A glycine, the only amino acid without a side chain, sits among the leucine, valine and methionine of a helix in UPF0215 protein J4415_03865, from Archaea. That helix, with its neighboring strands and loops, was the target site for a 122-residue nanobody. Every structure and binding outcome described here came from computational prediction, and none was measured.

Target sequence, possibly one domain of the protein: MQNVLLKPNFRVLAIDDGSFRPGQKQKIPLVGVIYRIDGRIEGILSQKISVDALDSTEKIIEMLSDGKFLQQVSFILLQGINFAGFNIADVKRLNSVLKKPIIIVFRKFPDMDEIRNALRKFPDREKRLALIRNAGKIRKINSIHFQFIGTDEPTAREVIKKTLMHSFLPEPIRIAHLVASGMTLGQSTRP

Starting binder: QVQLAESGGGLVQAGGSLRLSCAASGRNSDFDWEGWFRQAPGKERDFVAGILPGSRFTYYADSVKGRFTITRDNYKNTLYLQMDSLKPEDTAVYYCKGVDLDAKSYSKFEVWGQGTLVTVSS

Structure prediction before any mutation:
Amino acid sequence: MQNVLLKPNFRVLAIDDGSFRPGQKQKIPLVGVIYRIDGRIEGILSQKISVDALDSTEKIIEMLSDGKFLQQVSFILLQGINFAGFNIADVKRLNSVLKKPIIIVFRKFPDMDEIRNALRKFPDREKRLALIRNAGKIRKINSIHFQFIGTDEPTAREVIKKTLMHSFLPEPIRIAHLVASGMTLGQSTRP
Amino acid sequence: QVQLAESGGGLVQAGGSLRLSCAASGRNSDFDWEGWFRQAPGKERDFVAGILPGSRFTYYADSVKGRFTITRDNYKNTLYLQMDSLKPEDTAVYYCKGVDLDAKSYSKFEVWGQGTLVTVSS
């Protein structure tokens, strides 16, 4: 019996950001990769976000604003919700606005004491902590930690399995990371 | 110790064409990502075009779409940028970049070329 949500060659959107330096003023790339589960890359989308701002949620929504790619994807895959330092995505808002299930993957189990300590410098730290809590309970599959919004655990596990290939993260996430790294300047030059 | 060397820059009139080459040499010179950047005087280095050599997927900055074409010759281990319909705004030093991503550790290795100057006169 097939799950009705998992068509044979369904598509995912995988999102990751580029490298940055502490205190960097220049925006960094935020990259989306449209990936069909048979391994086909069908599009690369980009936006720019600010280090430690809260603009990642709206930039992800803007990335998909014309609806063309959004209609094609079945799931949105994020590598964590912390983009560009503490630019924390509102995954409940992403799910609500985009009407797509969100699957969040990451390799390391978060240390909440370290996160609270790092957030102490932000006047809005309680808002950022709430965004982290709203991502929900953390599950594990092999060496991958994951969370999900707008779907169930068996479905999220199946999507992760179908996107794993030759790495410890889903292949579309690896490609998004690679493209974001490629597009990143790698340094600043301003005196 | 991988090295990248750009060539093909020069002076060209607006509307003209140039082809840039980026030759990779040294041990372990296969990249997972390759691309071109450019830096105009007084400006930051900007992305121009990228390629994923494994899938041959290419993509471009909006400012060069339809005018520039990135290609790769896997046998010669050389990356190309064909630049057509050149404008004075395309004047810059052009750099190639390669990225290798270790699948097990996700650590990355980046290499930049030394750059080649393209001047487009009006």
């Amino acid at each position: 019996m097939q799950n009705v949500l998992l068509k044979p060659n369904f598509r995912v959107l995988a999102i990751d950001d580029g490298s940055f330096r502490p205190g960097q003023k220049q925006k960094i790339p935020l990259v989306g990769v449209i990936y069909r589960i048979d391994g086909r890359i069908e599009g690369i989308l980009s936006q720019k976000i600010s280090v430690d701002a809260l603009d990642s949620t709206e930039k992800i929504i803007e990335m998909l604003s014309d609806g063309k790619f959004l209609q094609q994807v079945s799931f949105i895959l994020l590598q964590g919700i912390n983009f560009a330092g503490f630019n924390i995505a509102d995954v409940k808002r992403l799910n609500s606005v985009l009407k797509k299930p969100i699957i969040i993957v990451f390799r390391k189990f978060p240390d909440m004491d370290e996160i609270r300590n790092a957030l102490r410098k932000f006047p809005d730290r309680e808002k950022r902590l709430a965004l982290i809590r709203n991502a929900g309970k953390i599950r594990k599959i092999n060496s991958i930690h994951f969370q999900f919004i707008g779907t169930d655990e068996p479905t999220a596990r199946e999507v992760i399995k179908k996107t794993l290939m030759h790495s410890f993260l889903p292949e579309p996430i690896r490609i998004a990371h690679l493209v974001a790294s490629g597009m990143t300047l790698g340094q600043s030059t301003r005196p | 110790q991988v090295q990248l060397a750009e060539s093909g820059g020069g002076l060209v009139q607006a509307g003209g064409s140039l082809r840039l080459s980026c030759a990779a040499s040294g041990r372990n010179s296969d990249f997972d990502w390759e691309g071109w950047f450019r830096q105009a005087p007084g400006k930051e280095r900007d992305f121009v075009a990228g390629i994923l050599p494994g899938s041959r997927f290419t993509y471009y900055a909006d400012s060069v779409k339809g005018r520039f074409t990135i290609t790769r010759d896997n046998y010669k281990n050389t990356l190309y940028l064909q630049m057509d319909s050149l404008k004075p705004e395309d004047t810059a030093v052009y750099y190639c970049k390669g990225v290798d991503l270790d699948a097990k550790s996700y650590s990355k290795f980046e290499v930049w070329g030394q750059g080649t100057l393209v001047t487009v006169s009006s």

Numbering runs sequentially along each chain, with no antibody scheme. In the starting model, all three of the binder's CDR loops met the target's helix from R174 to M183. CDR2 also reached the target's strand from I41 to I44, while framework residues covered the target's M183 and L185. Each candidate was built on the current lead, initially this starting design.

The first candidate swapped S to Q at position 55, in CDR2, and E to G at position 110, in CDR3. The old residues only grazed the target, at I41 and S181 respectively. On a quick computational pass, the pair seemed to hurt binding badly. No reliable pose emerged, which such faint contacts did not explain, and the swaps were discarded.

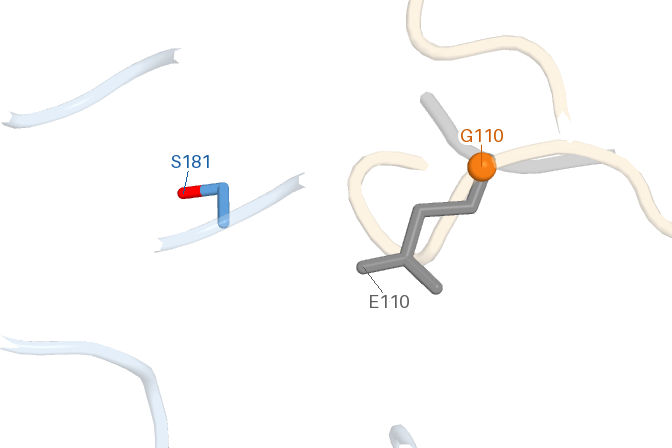
E to G at position 110 near the target's S181, overlaid on the lead's pose, with the old side chain gray, the new residue orange and the target blue. Throughout, dashed lines are the polar contacts of just the one model drawn; the text goes by what most predictions agree on, which may be fewer bonds.

The next candidate combined D to N at position 32 with Y to I at position 106. In CDR1, D32 rested on the target's L178. In CDR3, Y106 hydrogen-bonded to the target's S167 and lay against its L169 and R174. Affinity was estimated to be far lower than the current lead's, and the binder could not be placed with confidence. Losing either the charge or the tyrosine's reach might have mattered, but the pairing left the cause open.

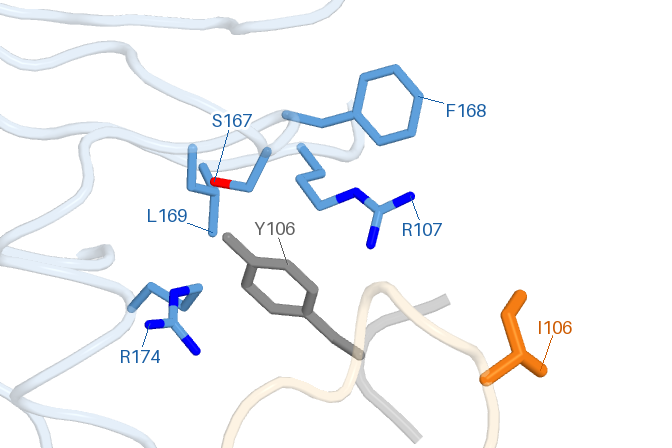
Y to I at position 106, overlaid on the lead's pose beside the target's S167, L169 and R174.

Two CDR3 lysines then changed together, K to Q at position 97 and K to Y at position 108. K97 hydrogen-bonded to the target's backbone at S181, G182 and T184, while K108 bonded to the target's S19 and leaned on its S181. Relative to the current lead, the pair greatly weakened the predicted association, leaving no dependable pose. Lysine's positive tip suits the carbonyls exposed at a helix end, so a neutral glutamine at 97 may have been a poor substitute, though the tyrosine could also have contributed.

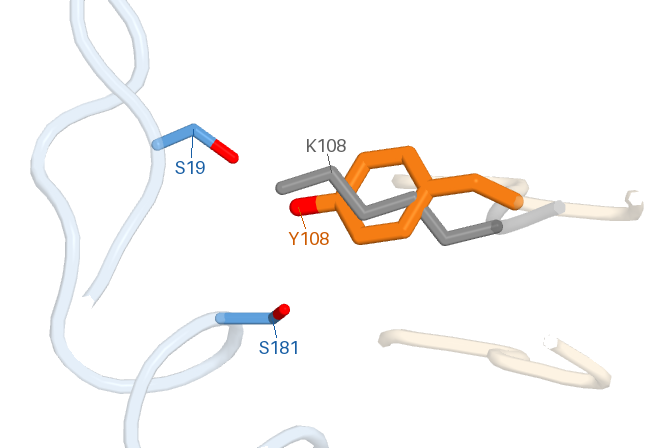
K to Y at position 108, overlaid on the lead's pose near the target's S19 and S181.

Another candidate paired K to H at position 97 with V to Y at position 99. Beside K97 and its bonds to the target's backbone, V99 just brushed the target's L178 and G182. A first look at the prediction suggested severe harm to binding. The pose was again uncertain. Histidine may have been too short, or tyrosine too bulky. Both replacements of K97 had companions, so its importance was plausible but unproven.

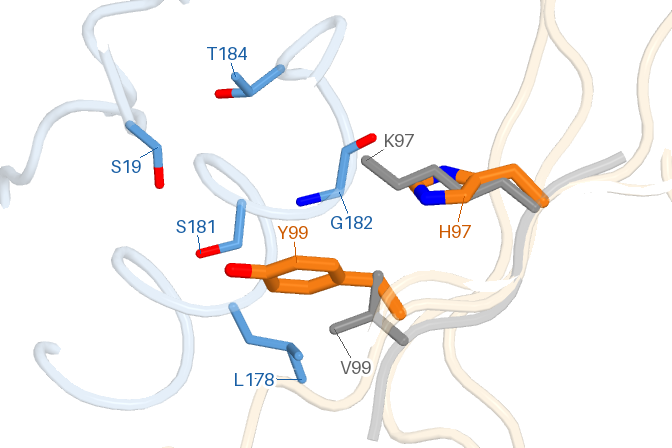
K to H at position 97 and V to Y at position 99, overlaid on the lead's pose near the target's S181, G182 and T184.

A single swap followed, L to I at position 52, where the CDR2 leucine sat against the target's L178 and V179. This variant's estimated affinity fell far below the current lead's, with no trustworthy pose. Isoleucine is as large and hydrophobic as leucine but branches closer to the backbone, so the fit probably depended on shape.

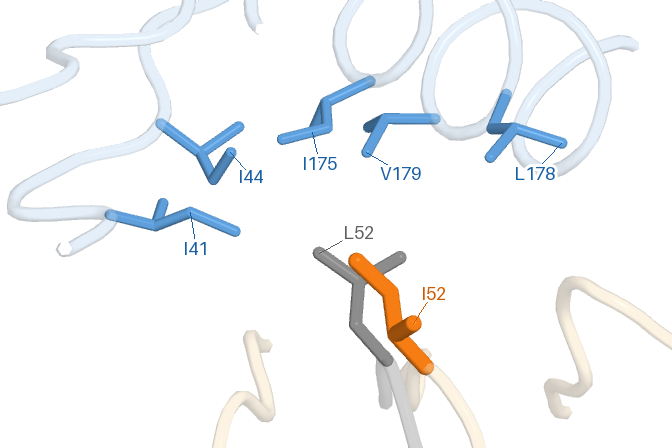
L to I at position 52, with the target's I44, L178 and V179.

Next came L to V at position 101, a CDR3 residue lying across the target's H177 and L178. Compared with the current lead, the modelled association weakened sharply, and the binder found no convincing placement. Valine, one carbon shorter, may have been unable to span the same stretch of helix.

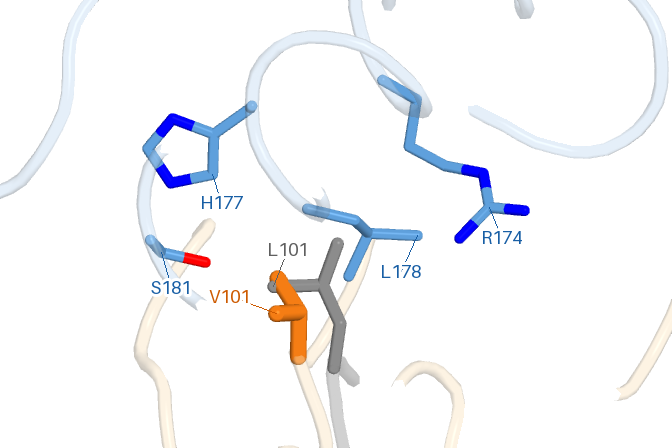
L to V at position 101, with the target's H177 and L178.

In CDR2, one candidate swapped F to E at position 57. The phenylalanine lay along the target's strand, covering I41, E42, G43 and I44. At a glance, the swap looked very damaging to predicted binding, and it gave no credible pose. A flat ring suits a surface of isoleucines and glycine, whereas glutamate likely gave up that packing and brought a negative charge near the target's E42.

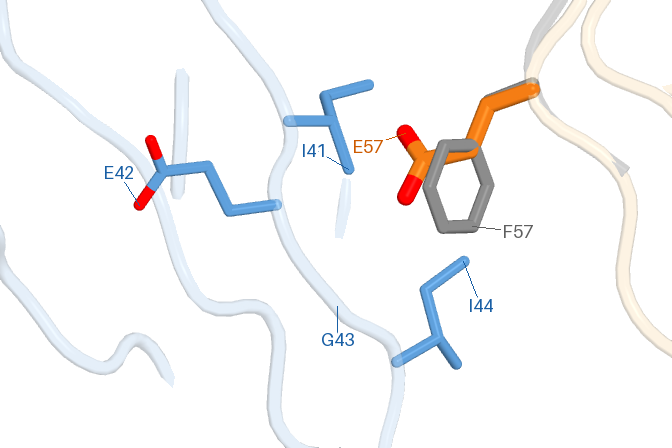
F to E at position 57, overlaid on the lead's pose along the target's I41 to I44.

The following candidate joined L to P at position 101 with K to Q at position 108. L101 contacted the target's H177 and L178, and K108 the target's S19 and S181. Its affinity was predicted to be much lower than the current lead's, and its pose was unresolved. Given the valine result, losing L101 may have been enough, so little could be concluded about the glutamine.

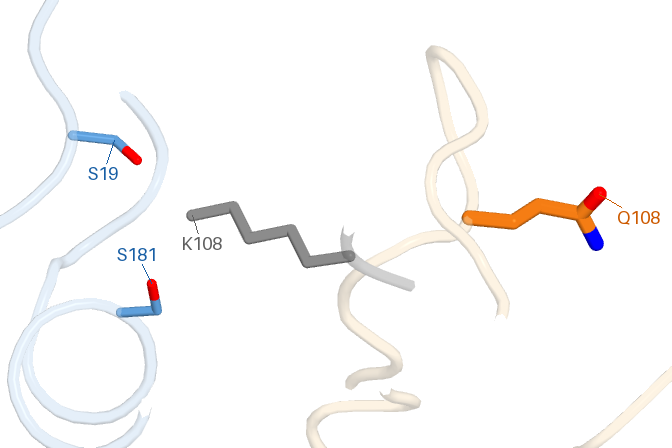
K to Q at position 108, overlaid on the lead's pose near the target's S19 and S181.

In CDR1, the next swap was W to L at position 33, whose ring rested on the target's L178 and G182. Against the current lead, it greatly weakened the computed association, and no firm pose remained. A glycine leaves a hollow on a helix face, which a broad indole probably covered better than leucine could.

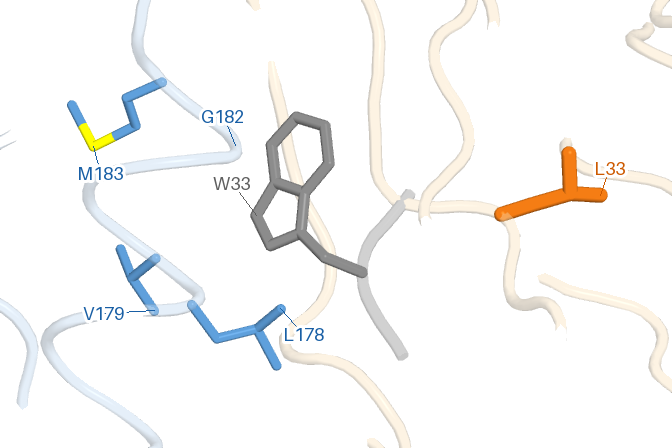
W to L at position 33, overlaid on the lead's pose near the target's L178 and G182.

A further CDR3 candidate carried D to R at position 100 and Y to L at position 106. D100 had no persistent target contact, while Y106 met the target's S167, L169 and R174. A quick pass through the model suggested that the pair helped binding, and it became the current lead. R100 made no steady contact either, and L106 lost the hydrogen bond but settled against the target's L169 and H177. Nonpolar packing may have suited this spot, or the charge reversal may have acted indirectly. Neither swap could be credited alone.

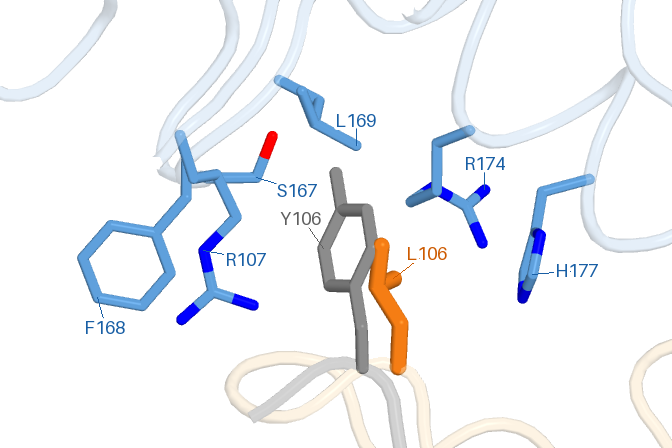
Y to L at position 106, with the target's S167, L169, R174 and H177.

On that lead came E to M at position 34, a CDR1 residue with no lasting target contact. Affinity was estimated to be far below the current lead's, and the model could not settle on a pose. The contacts offered no explanation, although E34 might have supported neighbors such as the binder's W33.

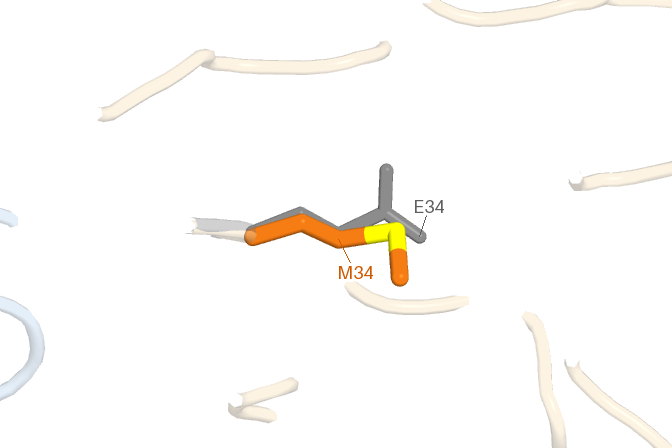
E to M at position 34, overlaid on the lead's pose, with no target residue close enough to draw.

The next candidate swapped S to T at position 105 and F to I at position 109, both in CDR3. S105 skimmed the target's R107, and F109 had no regular contact. Relative to the current lead, the pair strengthened the predicted association, and both swaps were carried forward. Neither new residue touched the target steadily. However, the binder's V99 now pressed on the target's S181, and the binder's K104 left the target's F168, suggesting that one or both swaps had shifted the loop.

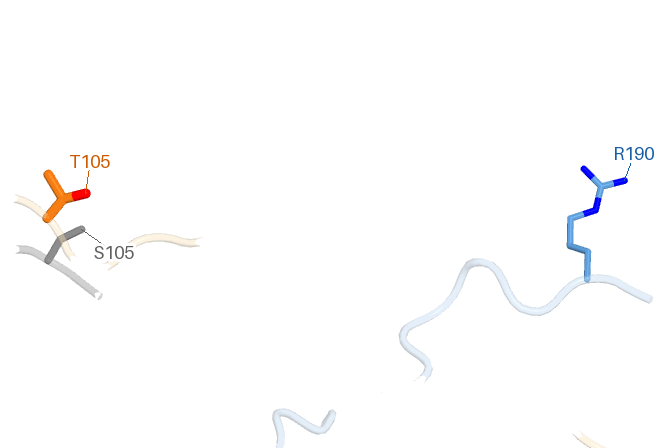
S to T at position 105, with the target's R190.

Another swap was W to Q at position 33, where the tryptophan now covered the target's L178, V179 and G182. On a first reading, it seemed to hurt predicted binding severely, with no reliable placement. Since both a nonpolar and a polar replacement had fared poorly, the ring's size and flatness probably mattered.

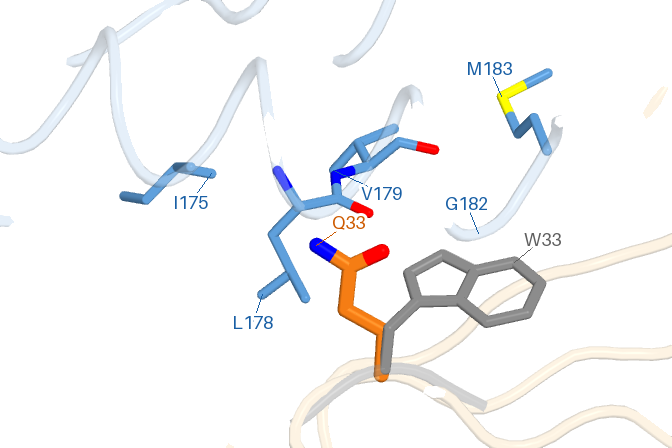
W to Q at position 33, overlaid on the lead's pose near the target's L178, V179 and G182.

In CDR2, a candidate swapped Y to W at position 59, where tyrosine nestled against the target's I44, V179 and M183. Its estimated affinity was far lower than the current lead's. W59 kept the same partners, but the binder's V99 lost touch with the target's S181. The larger ring may have nudged the binder out of position, though the contacts hardly accounted for so large a drop.

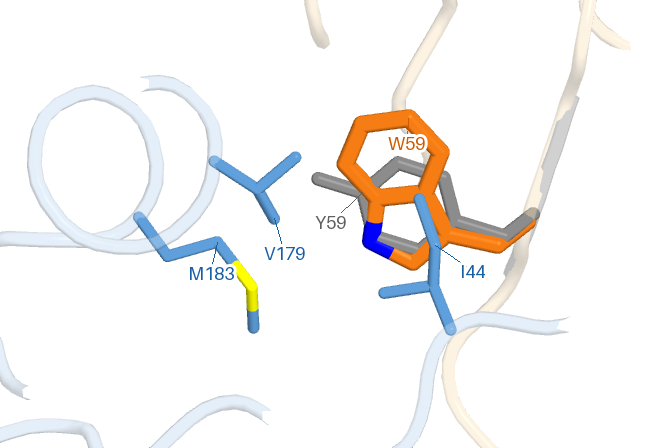
Y to W at position 59, with the target's I44, V179 and M183.

Then came S to G at position 55 with L to K at position 101. S55 glanced off the target's I41, and L101 lay on the target's H177 and L178. Compared with the current lead, the modelled association was much weaker and the pose uncertain. Putting a charge on a hydrophobic contact was a likely cause, consistent with the other replacements of L101, but the glycine could not be excluded.

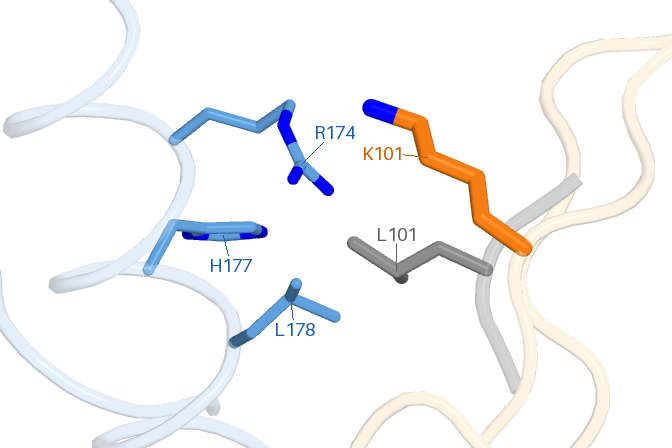
L to K at position 101, with the target's R174, H177 and L178.

The next candidate swapped K to P at position 108, where lysine hydrogen-bonded to the target's S19 and touched its S181. A quick computational pass indicated that it helped binding, and it became the current lead. P108 gave up the bond but stayed against the target's S181, while the binder's L106 now met the target's F168 and R174 as well as L169. Proline restricts the backbone, so it may have held CDR3 in a shape that seated L106 better.

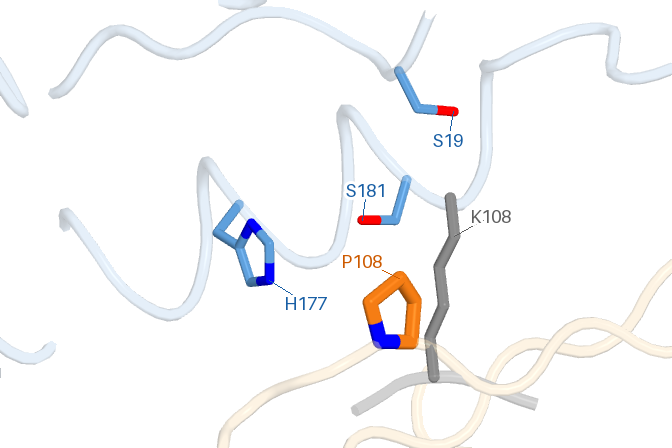
K to P at position 108, with the target's S19, H177 and S181.

That candidate was the best overall, with a confidently modelled interface and predicted binding far better than the start's. All its swaps lay in CDR3: D to R at position 100, S to T at 105, Y to L at 106, K to P at 108 and F to I at 109.

Final binder: QVQLAESGGGLVQAGGSLRLSCAASGRNSDFDWEGWFRQAPGKERDFVAGILPGSRFTYYADSVKGRFTITRDNYKNTLYLQMDSLKPEDTAVYYCKGVRLDAKTLSPIEVWGQGTLVTVSS

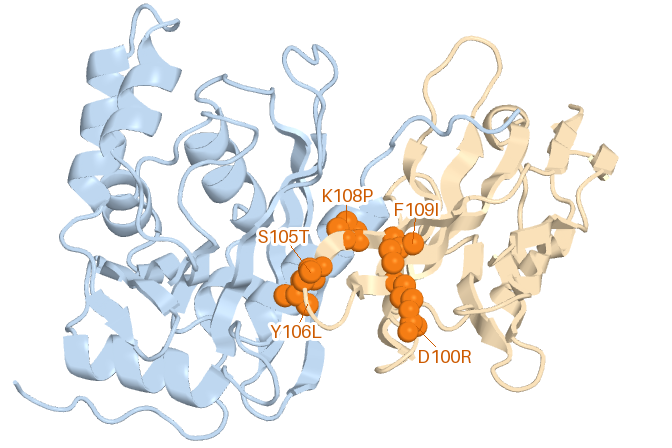
The final complex, with the target pale blue, the binder pale orange and side chains that differ from the start as orange spheres.

The predictions favored a closely fitted hydrophobic cover for the target's helix and strand. On the binder, that meant tryptophan at 33 over the target's L178 and G182, leucines at 52 and 101 against the helix, phenylalanine at 57 along the strand, and tyrosine at 59 by the target's I44 and M183. The best model also kept the binder's K97 bonded to the backbone at the helix end, its F37 and F47 on the target's M183, and its E44 bonded to the target's Q26, though none was tested alone.

The room for predicted gains lay in CDR3, with proline at 108 and, less certainly, leucine at 106 facing the target's F168, L169 and R174. The predictions argued against shrinking 33 or 101, rebranching 52, enlarging 59, putting a negative charge at 57, or assuming that a residue without target contacts, such as the binder's E34, was free to change.